# Mutating a minibinder against a Marinomonas cold-shock protein

The target was a cold-shock DNA-binding domain protein from Marinomonas.

Target sequence: MQRLTGNVKWFNDAKGIGFIKREADTDVFVHYKSISCTGHKTLKKGQSVSFVLTKTDFGLQAMDVQVENSVTQPAHKDINEQAVGH

Starting binder sequence: MSERDRRNFEEGKKYVDAVLAAPGDAEELIIESAEEIAKVLKKSPTLAREFFKYLAYMLKKNGMDKKLSALANIAYADVYMN

Predicted structure:
């Protein structure tokens, strides 16, 4: 399974659900049980995340979601999105 | 399905219709609607299976509408993942 990246569009802490936004791609649903982190299984709007994409009858869902706190992707994020997009 | 299941199915359809008609992202409506749907579906596995088939059908019919996709995902997670 290929890992993808995106940014948290919104996440509701009380319900443990939210969506991840991707550049020029469909939003991806995330449930808190699919967040792979130590401690609090939560996300905040704007966080950079990586995840495994799963297609379901109800749309796209993120599995094994990991928060990418460092700014490791921005170097090529802006200019060549179409050229390096999947 | 029982007569009670049939009434609950029709009630769930009203939430689907409301979500489809709602302007904007409708995050709060979607979360609340999914919660109410899930409460009913947890009481009847037969109703749950039939209702999620209906949700899948409605998603295809409505071009995988983003709001409806959110409703279905949240309700499904509530019923089967919690």
């Amino acid at each position: 399974m290929q890992r993808l990246t995106g940014n948290v569009k919104w996440f509701n802490d009380a319900k443990g659900i939210g969506f991840i936004k991707r550049e020029a791609d469909t939003d991806v649903f995330v449930h808190y049980k699919s967040i792979s982190c130590t401690g609090h299984k939560t996300l905040k709007k704007g966080q950079s995340v990586s995840f495994v994409l799963t297609k379901t009858d109800f749309g796209l869902q993120a599995m094994d979601v990991q928060v990418e706190n460092s700014v490791t992707q921005p170097a090529h994020k802006d200019i060549n999105e179409q050229a390096v997009g999947h | 399905m029982s007569e009670r299941d049939r009434r609950n199915f029709e009630e769930g359809k009203k939430y689907v219709d409301a979500v489809l008609a709602a302007p904007g992202d409708a995050e709060e409506l979607i979360i609340e609607s999914a919660e109410e749907i899930a409460k009913v579906l947890k009481k009847s596995p037969t109703l749950a299976r039939e209702f999620f088939k209906y949700l899948a059908y409605m998603l295809k019919k409505n071009g995988m509408d983003k709001k409806l996709s959110a409703l279905a995902n949240i309700a499904y997670a509530d019923v089967y993942m919690n």

All structures and binding effects described here, however reasonable, were computed rather than measured.

## Ile31 to Val, Glu35 to Leu and Ala77 to Leu

The first candidate combined Ile31 to Val and Glu35 to Leu in helix 2 with Ala77 to Leu in helix 4, and was expected to reduce affinity greatly. Ile31 had touched the target's Trp10, Asn12, Lys15 and Ile17, whereas the shorter valine reached only Trp10. Leu35 replaced a salt bridge to target Lys15 with packing. Leu77 still met target Phe29 and His31, but binder Met81 and Asn82 lost contact with that histidine, perhaps displaced by the extra bulk. The starting design remained the current lead.

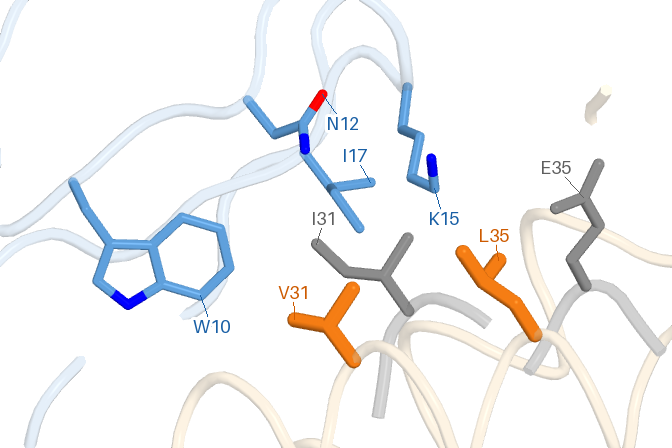
Ile31 to Val and Glu35 to Leu, with old side chains gray, new ones orange, and target Trp10, Asn12, Lys15 and Ile17 blue. Only one of the repeated predictions is pictured each time, with dashes for its possible hydrogen bonds; the discussion ignores those that don't recur across predictions.

## Glu35 to Asp and Leu59 to Arg

Pairing Glu35 to Asp with Leu59 to Arg in helix 3 was expected to reduce affinity. Asp35 preserved the salt bridge to target Lys15. Arg59 lay against target Phe58, as leucine had, and added a hydrogen bond to the backbone of target Asp57. The contacts did not explain the decline, although a charge may have been unwelcome beside the aromatic ring.

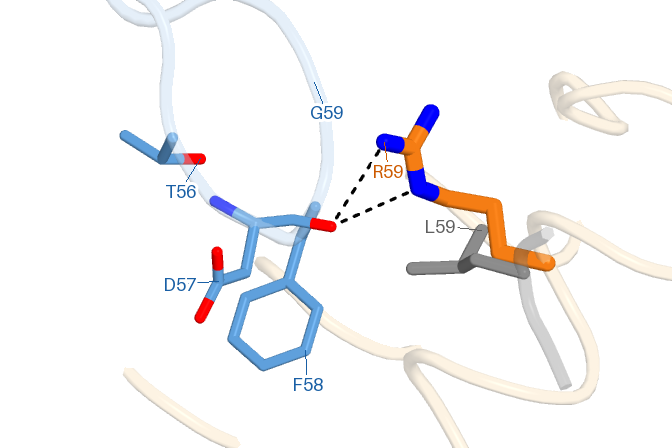
Leu59 to Arg beside target Asp57 and Phe58.

## Asp25 to Glu and Glu35 to Asp

Together, Asp25 to Glu in a loop and Glu35 to Asp were expected to enhance affinity. Asp25 had made no lasting contact, but glutamate, one carbon longer, formed a salt bridge with target Lys9, despite the like charge of target Asp27 nearby. Asp35 kept the bridge to target Lys15. The new charge pair may have outweighed lost packing, of binder Ile74 on target Phe29 and of binder Ala77 on target Phe29 and His31. This candidate became the current lead.

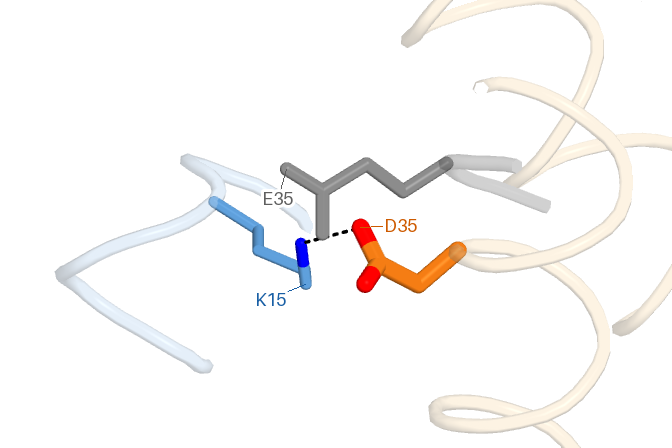
Glu35 to Asp beside target Lys15.

## Glu25 to Asp and Ile74 to Gln

Reverting Glu25 to Asp while changing Ile74 to Gln in helix 4 was expected to reduce affinity sharply. The binder could no longer be placed reliably, so its new contacts were unknown. Previously, Glu25 had paired with target Lys9 and Ile74 had rested on target Ile17. Since the starting design had accommodated Asp25, the polar glutamine at a hydrophobic contact was the likelier cause.

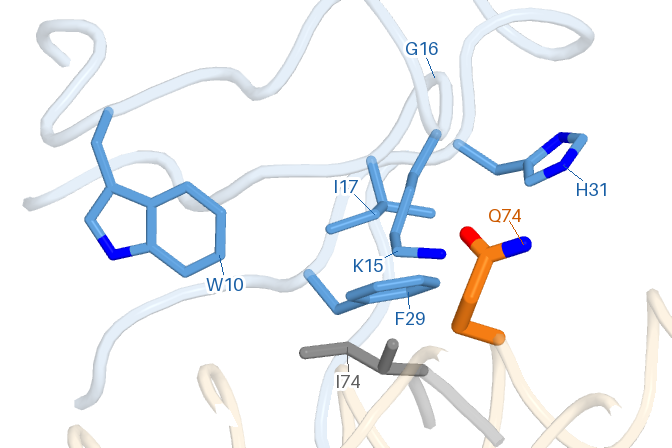
Ile74 to Gln, laid onto the earlier design's pose, near target Trp10, Ile17 and Phe29.

## Glu27 to Met, Ala70 to Glu and Tyr76 to Glu

A large reduction in affinity was expected from Glu27 to Met in helix 2 combined with Ala70 to Glu and Tyr76 to Glu in helix 4. No dependable binding arrangement emerged. The original residues had touched the target's Trp10, Phe19 and Phe58, respectively. Burying carboxylates against aromatic rings is costly, which made the two new glutamates plausible culprits.

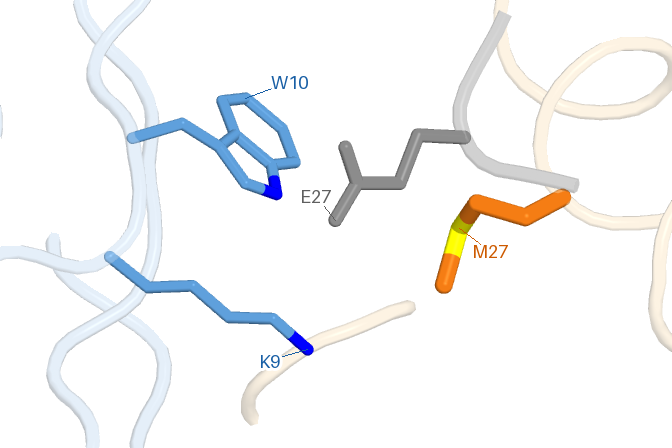
Glu27 to Met, laid onto the earlier design's pose, near target Lys9 and Trp10.

## Leu59 to Met and Ile74 to Leu

The candidate carrying Leu59 to Met and Ile74 to Leu was expected to reduce affinity substantially. Met59 maintained contact with target Phe58, and Leu74 touched target Phe29 as well as Ile17. Elsewhere, binder Met64 left target Phe58, and binder Asn82 lost its hydrogen bond to target His31. Both mutations preserved hydrophobicity, suggesting that side-chain shape mattered too.

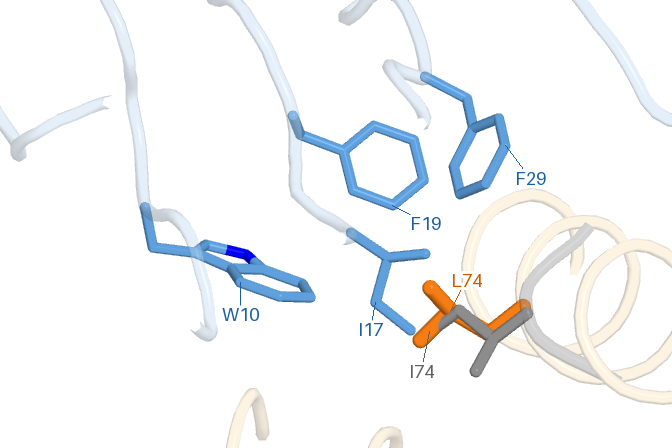
Ile74 to Leu among target Trp10, Ile17, Phe19 and Phe29.

## Asn73 to Gln

On its own, Asn73 to Gln in helix 4 was expected to enhance affinity. Asparagine had touched target Phe29 and hydrogen-bonded to the backbone of target Phe58. Glutamine gave up that bond but packed across the target's Phe29, Phe58 and Gly59, while binder Ala77 regained target Phe29. Broader packing apparently repaid the lost bond, and the mutation joined the current lead.

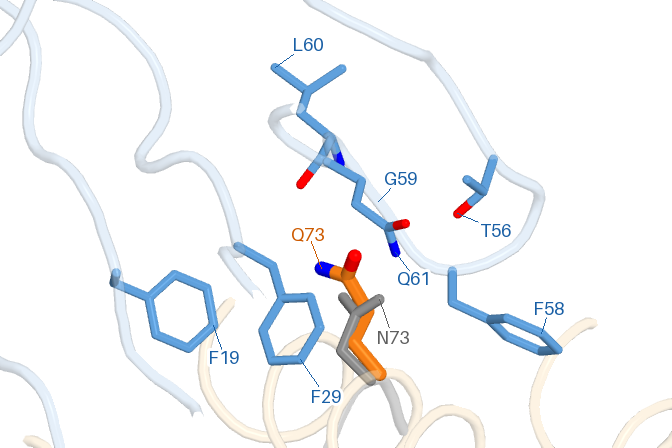
Asn73 to Gln near target Phe29, Phe58 and Gly59.

## Glu27 to Met and Asp35 to Tyr

With Glu27 to Met and Asp35 to Tyr, affinity was expected to stay about the same. Methionine lay on target Trp10 as glutamate had, and tyrosine packed against target Lys15 in place of the salt bridge. That bridge therefore seemed replaceable, but neither mutation was kept.

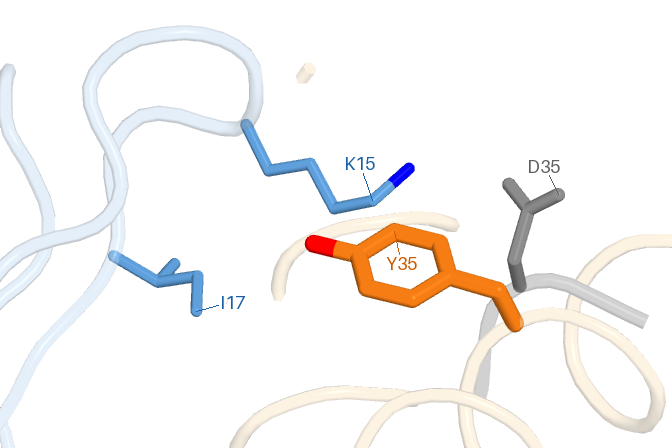
Asp35 to Tyr beside target Lys15 and Ile17.

## Ala77 to Thr

Changing Ala77 to Thr was expected to reduce affinity greatly. Threonine kept alanine's contact with target Phe29 and added target His31, while binder Ile31 gained target Ile17. However, binder Lys66 came near the like-charged target Lys9. That repulsion, or the poor fit of a beta-branched residue in a helix, may have outweighed the added packing.

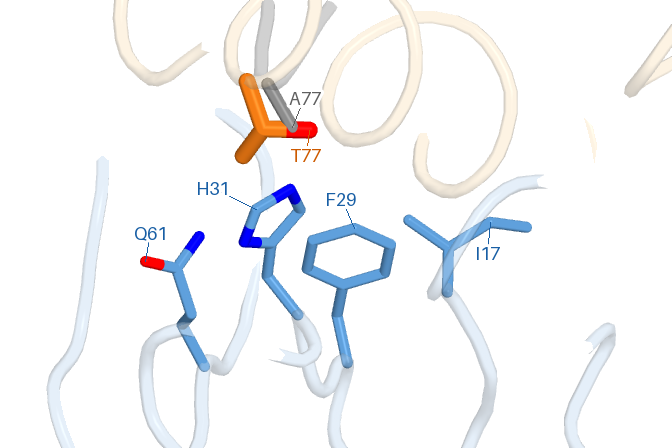
Ala77 to Thr near target Phe29 and His31.

## Ser69 to Gln, Met81 to Tyr and Asn82 to Gln

Ser69 to Gln and Met81 to Tyr in helix 4, with Asn82 to Gln at the terminus, were expected to reduce affinity steeply. Serine had hydrogen-bonded to the backbone of target Phe58, a region that Gln69 only grazed. Gln82 exchanged a bond to target His31 for a backbone bond to target Lys33, and binder Met64 lost target Phe58. New hydrogen bonds, from Tyr81 to target Gln61 and from binder Gln73 to the backbone of target Leu60, apparently could not compensate.

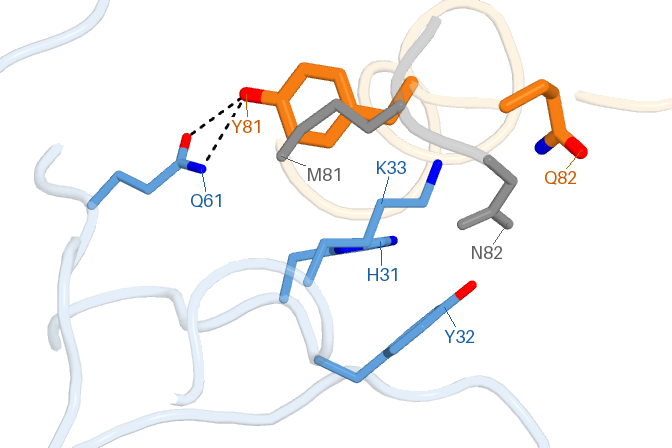
Met81 to Tyr and Asn82 to Gln near target His31, Lys33 and Gln61.

## Leu59 to Lys and Ser69 to Ile

Combining Leu59 to Lys with Ser69 to Ile was expected to reduce affinity severely. Lys59 bonded to the backbone of target Asp57 but abandoned leucine's packing on target Phe58. Ile69, lacking a hydroxyl, lost serine's hydrogen bond and merely brushed that phenylalanine, which binder Met64 also left. A looser hold on this target loop probably explained the result.

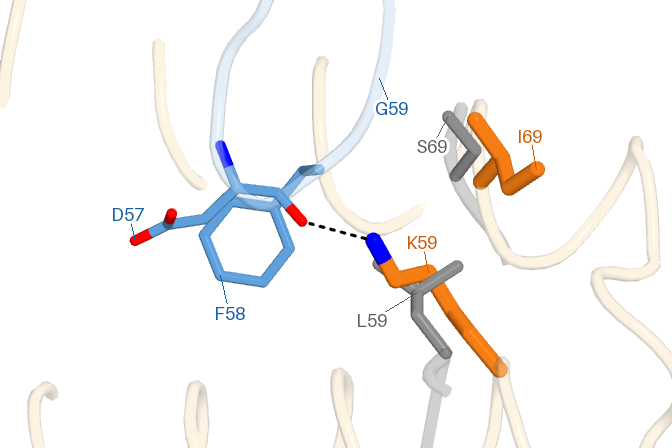
Leu59 to Lys and Ser69 to Ile around target Asp57, Phe58 and Gly59.

## Glu27 to Trp, Met64 to Trp and Ile74 to Trp

Greatly reduced affinity was expected for Glu27 to Trp, Met64 to Trp in a loop, and Ile74 to Trp. Trp27 added target Phe19 to its contacts, and Trp64 added target Asp57. Trp74 kept the target's Ile17 but traded its Phe29 for Trp10, Asn12 and Lys15. The large rings may have distorted the fit, though no single mutation could be blamed.

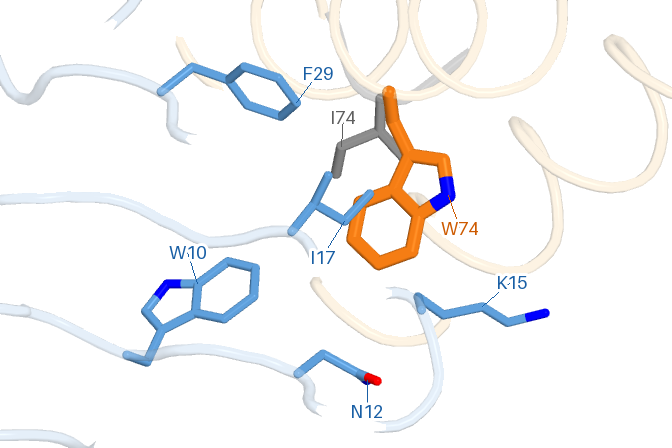
Ile74 to Trp among target Trp10, Asn12, Lys15, Ile17 and Phe29.

## Ala72 to Glu

The single mutation Ala72 to Glu in helix 4 was expected to reduce affinity strongly. Glutamate still touched target Phe58, but binder Phe52 lost its contact with that ring. The larger, charged side chain probably disrupted the hydrophobic cluster around it.

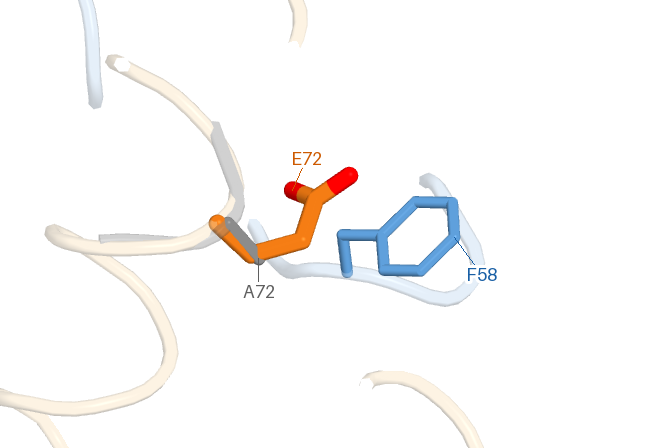
Ala72 to Glu beside target Phe58.

## Ala18 to Lys, Asp65 to Asn and Asp78 to Phe

Ala18 to Lys in helix 1, Asp65 to Asn in a loop and Asp78 to Phe in helix 4 were expected to leave affinity essentially unchanged. None of the original residues had steadily touched the target, and only Phe78 now did, against its Lys15 and Ile17. Binder Ile31 shifted from target Lys15 to Ile17, while binder Lys66 paired with target Asp27 but approached target Lys9. Gains and costs may have cancelled, and the current lead was retained.

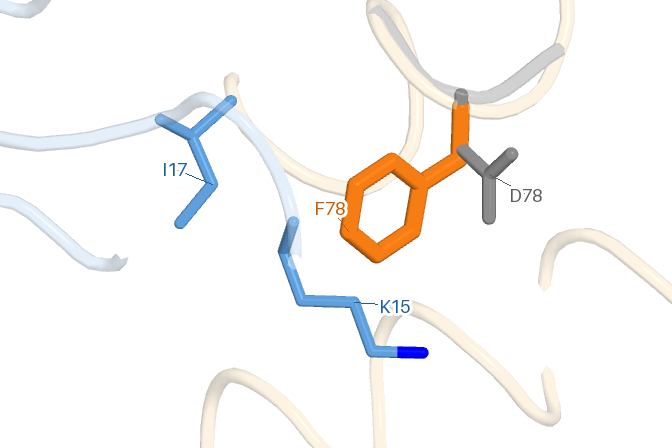
Asp78 to Phe beside target Lys15 and Ile17.

## Glu27 to Arg, Met64 to Gly and Asp78 to Phe

A candidate joining Glu27 to Arg, Met64 to Gly and Asp78 to Phe was expected to enhance affinity. Arg27 kept the contact with target Trp10, possibly adding a cation–π attraction. Gly64 gave up methionine's packing on target Phe58. Phe78 again covered target Lys15 and Ile17, with the same shift of binder Ile31. Because Phe78 had also appeared in a neutral candidate, it could not be credited alone. All three mutations entered the current lead.

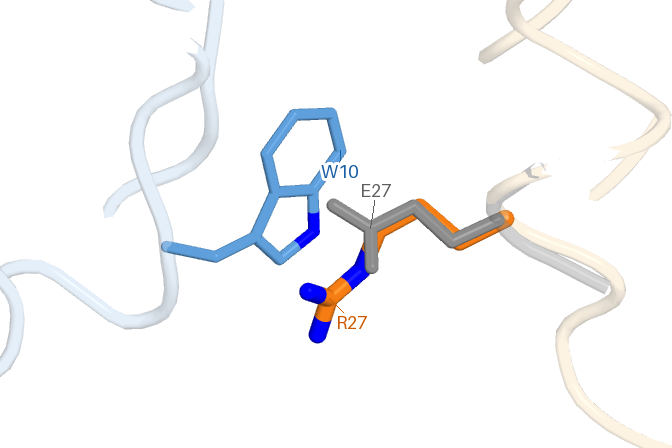
Glu27 to Arg beside target Trp10.

## Phe52 to Trp

Little change in affinity was expected from Phe52 to Trp in helix 3. Either ring rested against target Phe58, and binder Leu55 now joined in. The position seemed to tolerate a larger aromatic group without benefit, and phenylalanine stayed.

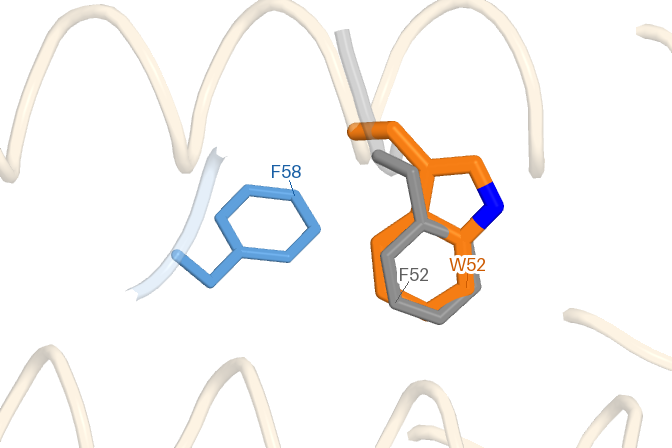
Phe52 to Trp beside target Phe58.

## The final design and the target's preferences

The best design carried Asp25 to Glu, Glu27 to Arg, Glu35 to Asp, Met64 to Gly, Asn73 to Gln and Asp78 to Phe. Together these were expected to enhance affinity greatly over the start, with a confidently modelled interface.

Final binder sequence: MSERDRRNFEEGKKYVDAVLAAPGEARELIIESADEIAKVLKKSPTLAREFFKYLAYMLKKNGGDKKLSALAQIAYAFVYMN

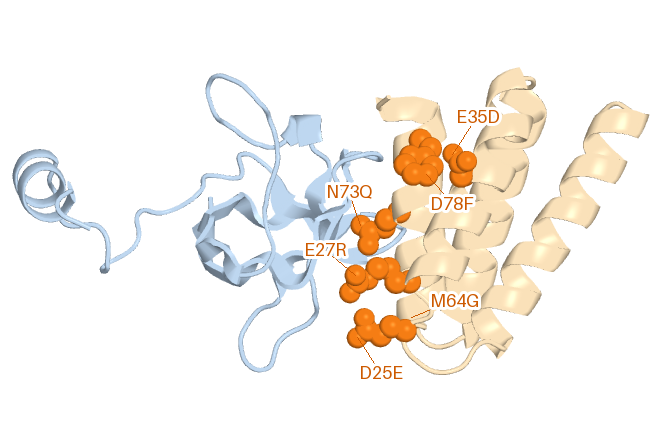
The final complex, with the target pale blue, the binder pale orange and side chains that differ from the start as orange spheres.

The predictions favored a binder that covered the target's aromatic residues with closely fitting side chains. Target Phe58 was surrounded by binder Phe52, Leu59, Ala72 and Tyr76, with the small Ser69 bonding to its backbone. Binder Ala70, Gln73, Ile74 and Ala77 covered the target's Ile17, Phe19 and Phe29, and single mutations supported glutamine at 73 and alanine at 72 and 77. Binder Arg27 and Ile31 lay on target Trp10, binder Phe78 on target Lys15 and Ile17, and binder Met81 and Asn82 held target His31. Acids at binder positions 25 and 35 paired with target lysines, although the latter bridge appeared replaceable.

The predictions disfavored candidates with charges at binder positions 59, 70, 72 or 76, larger residues at 69 or 77, or any tested replacement of Ile74, though most of these warnings came from combined mutations.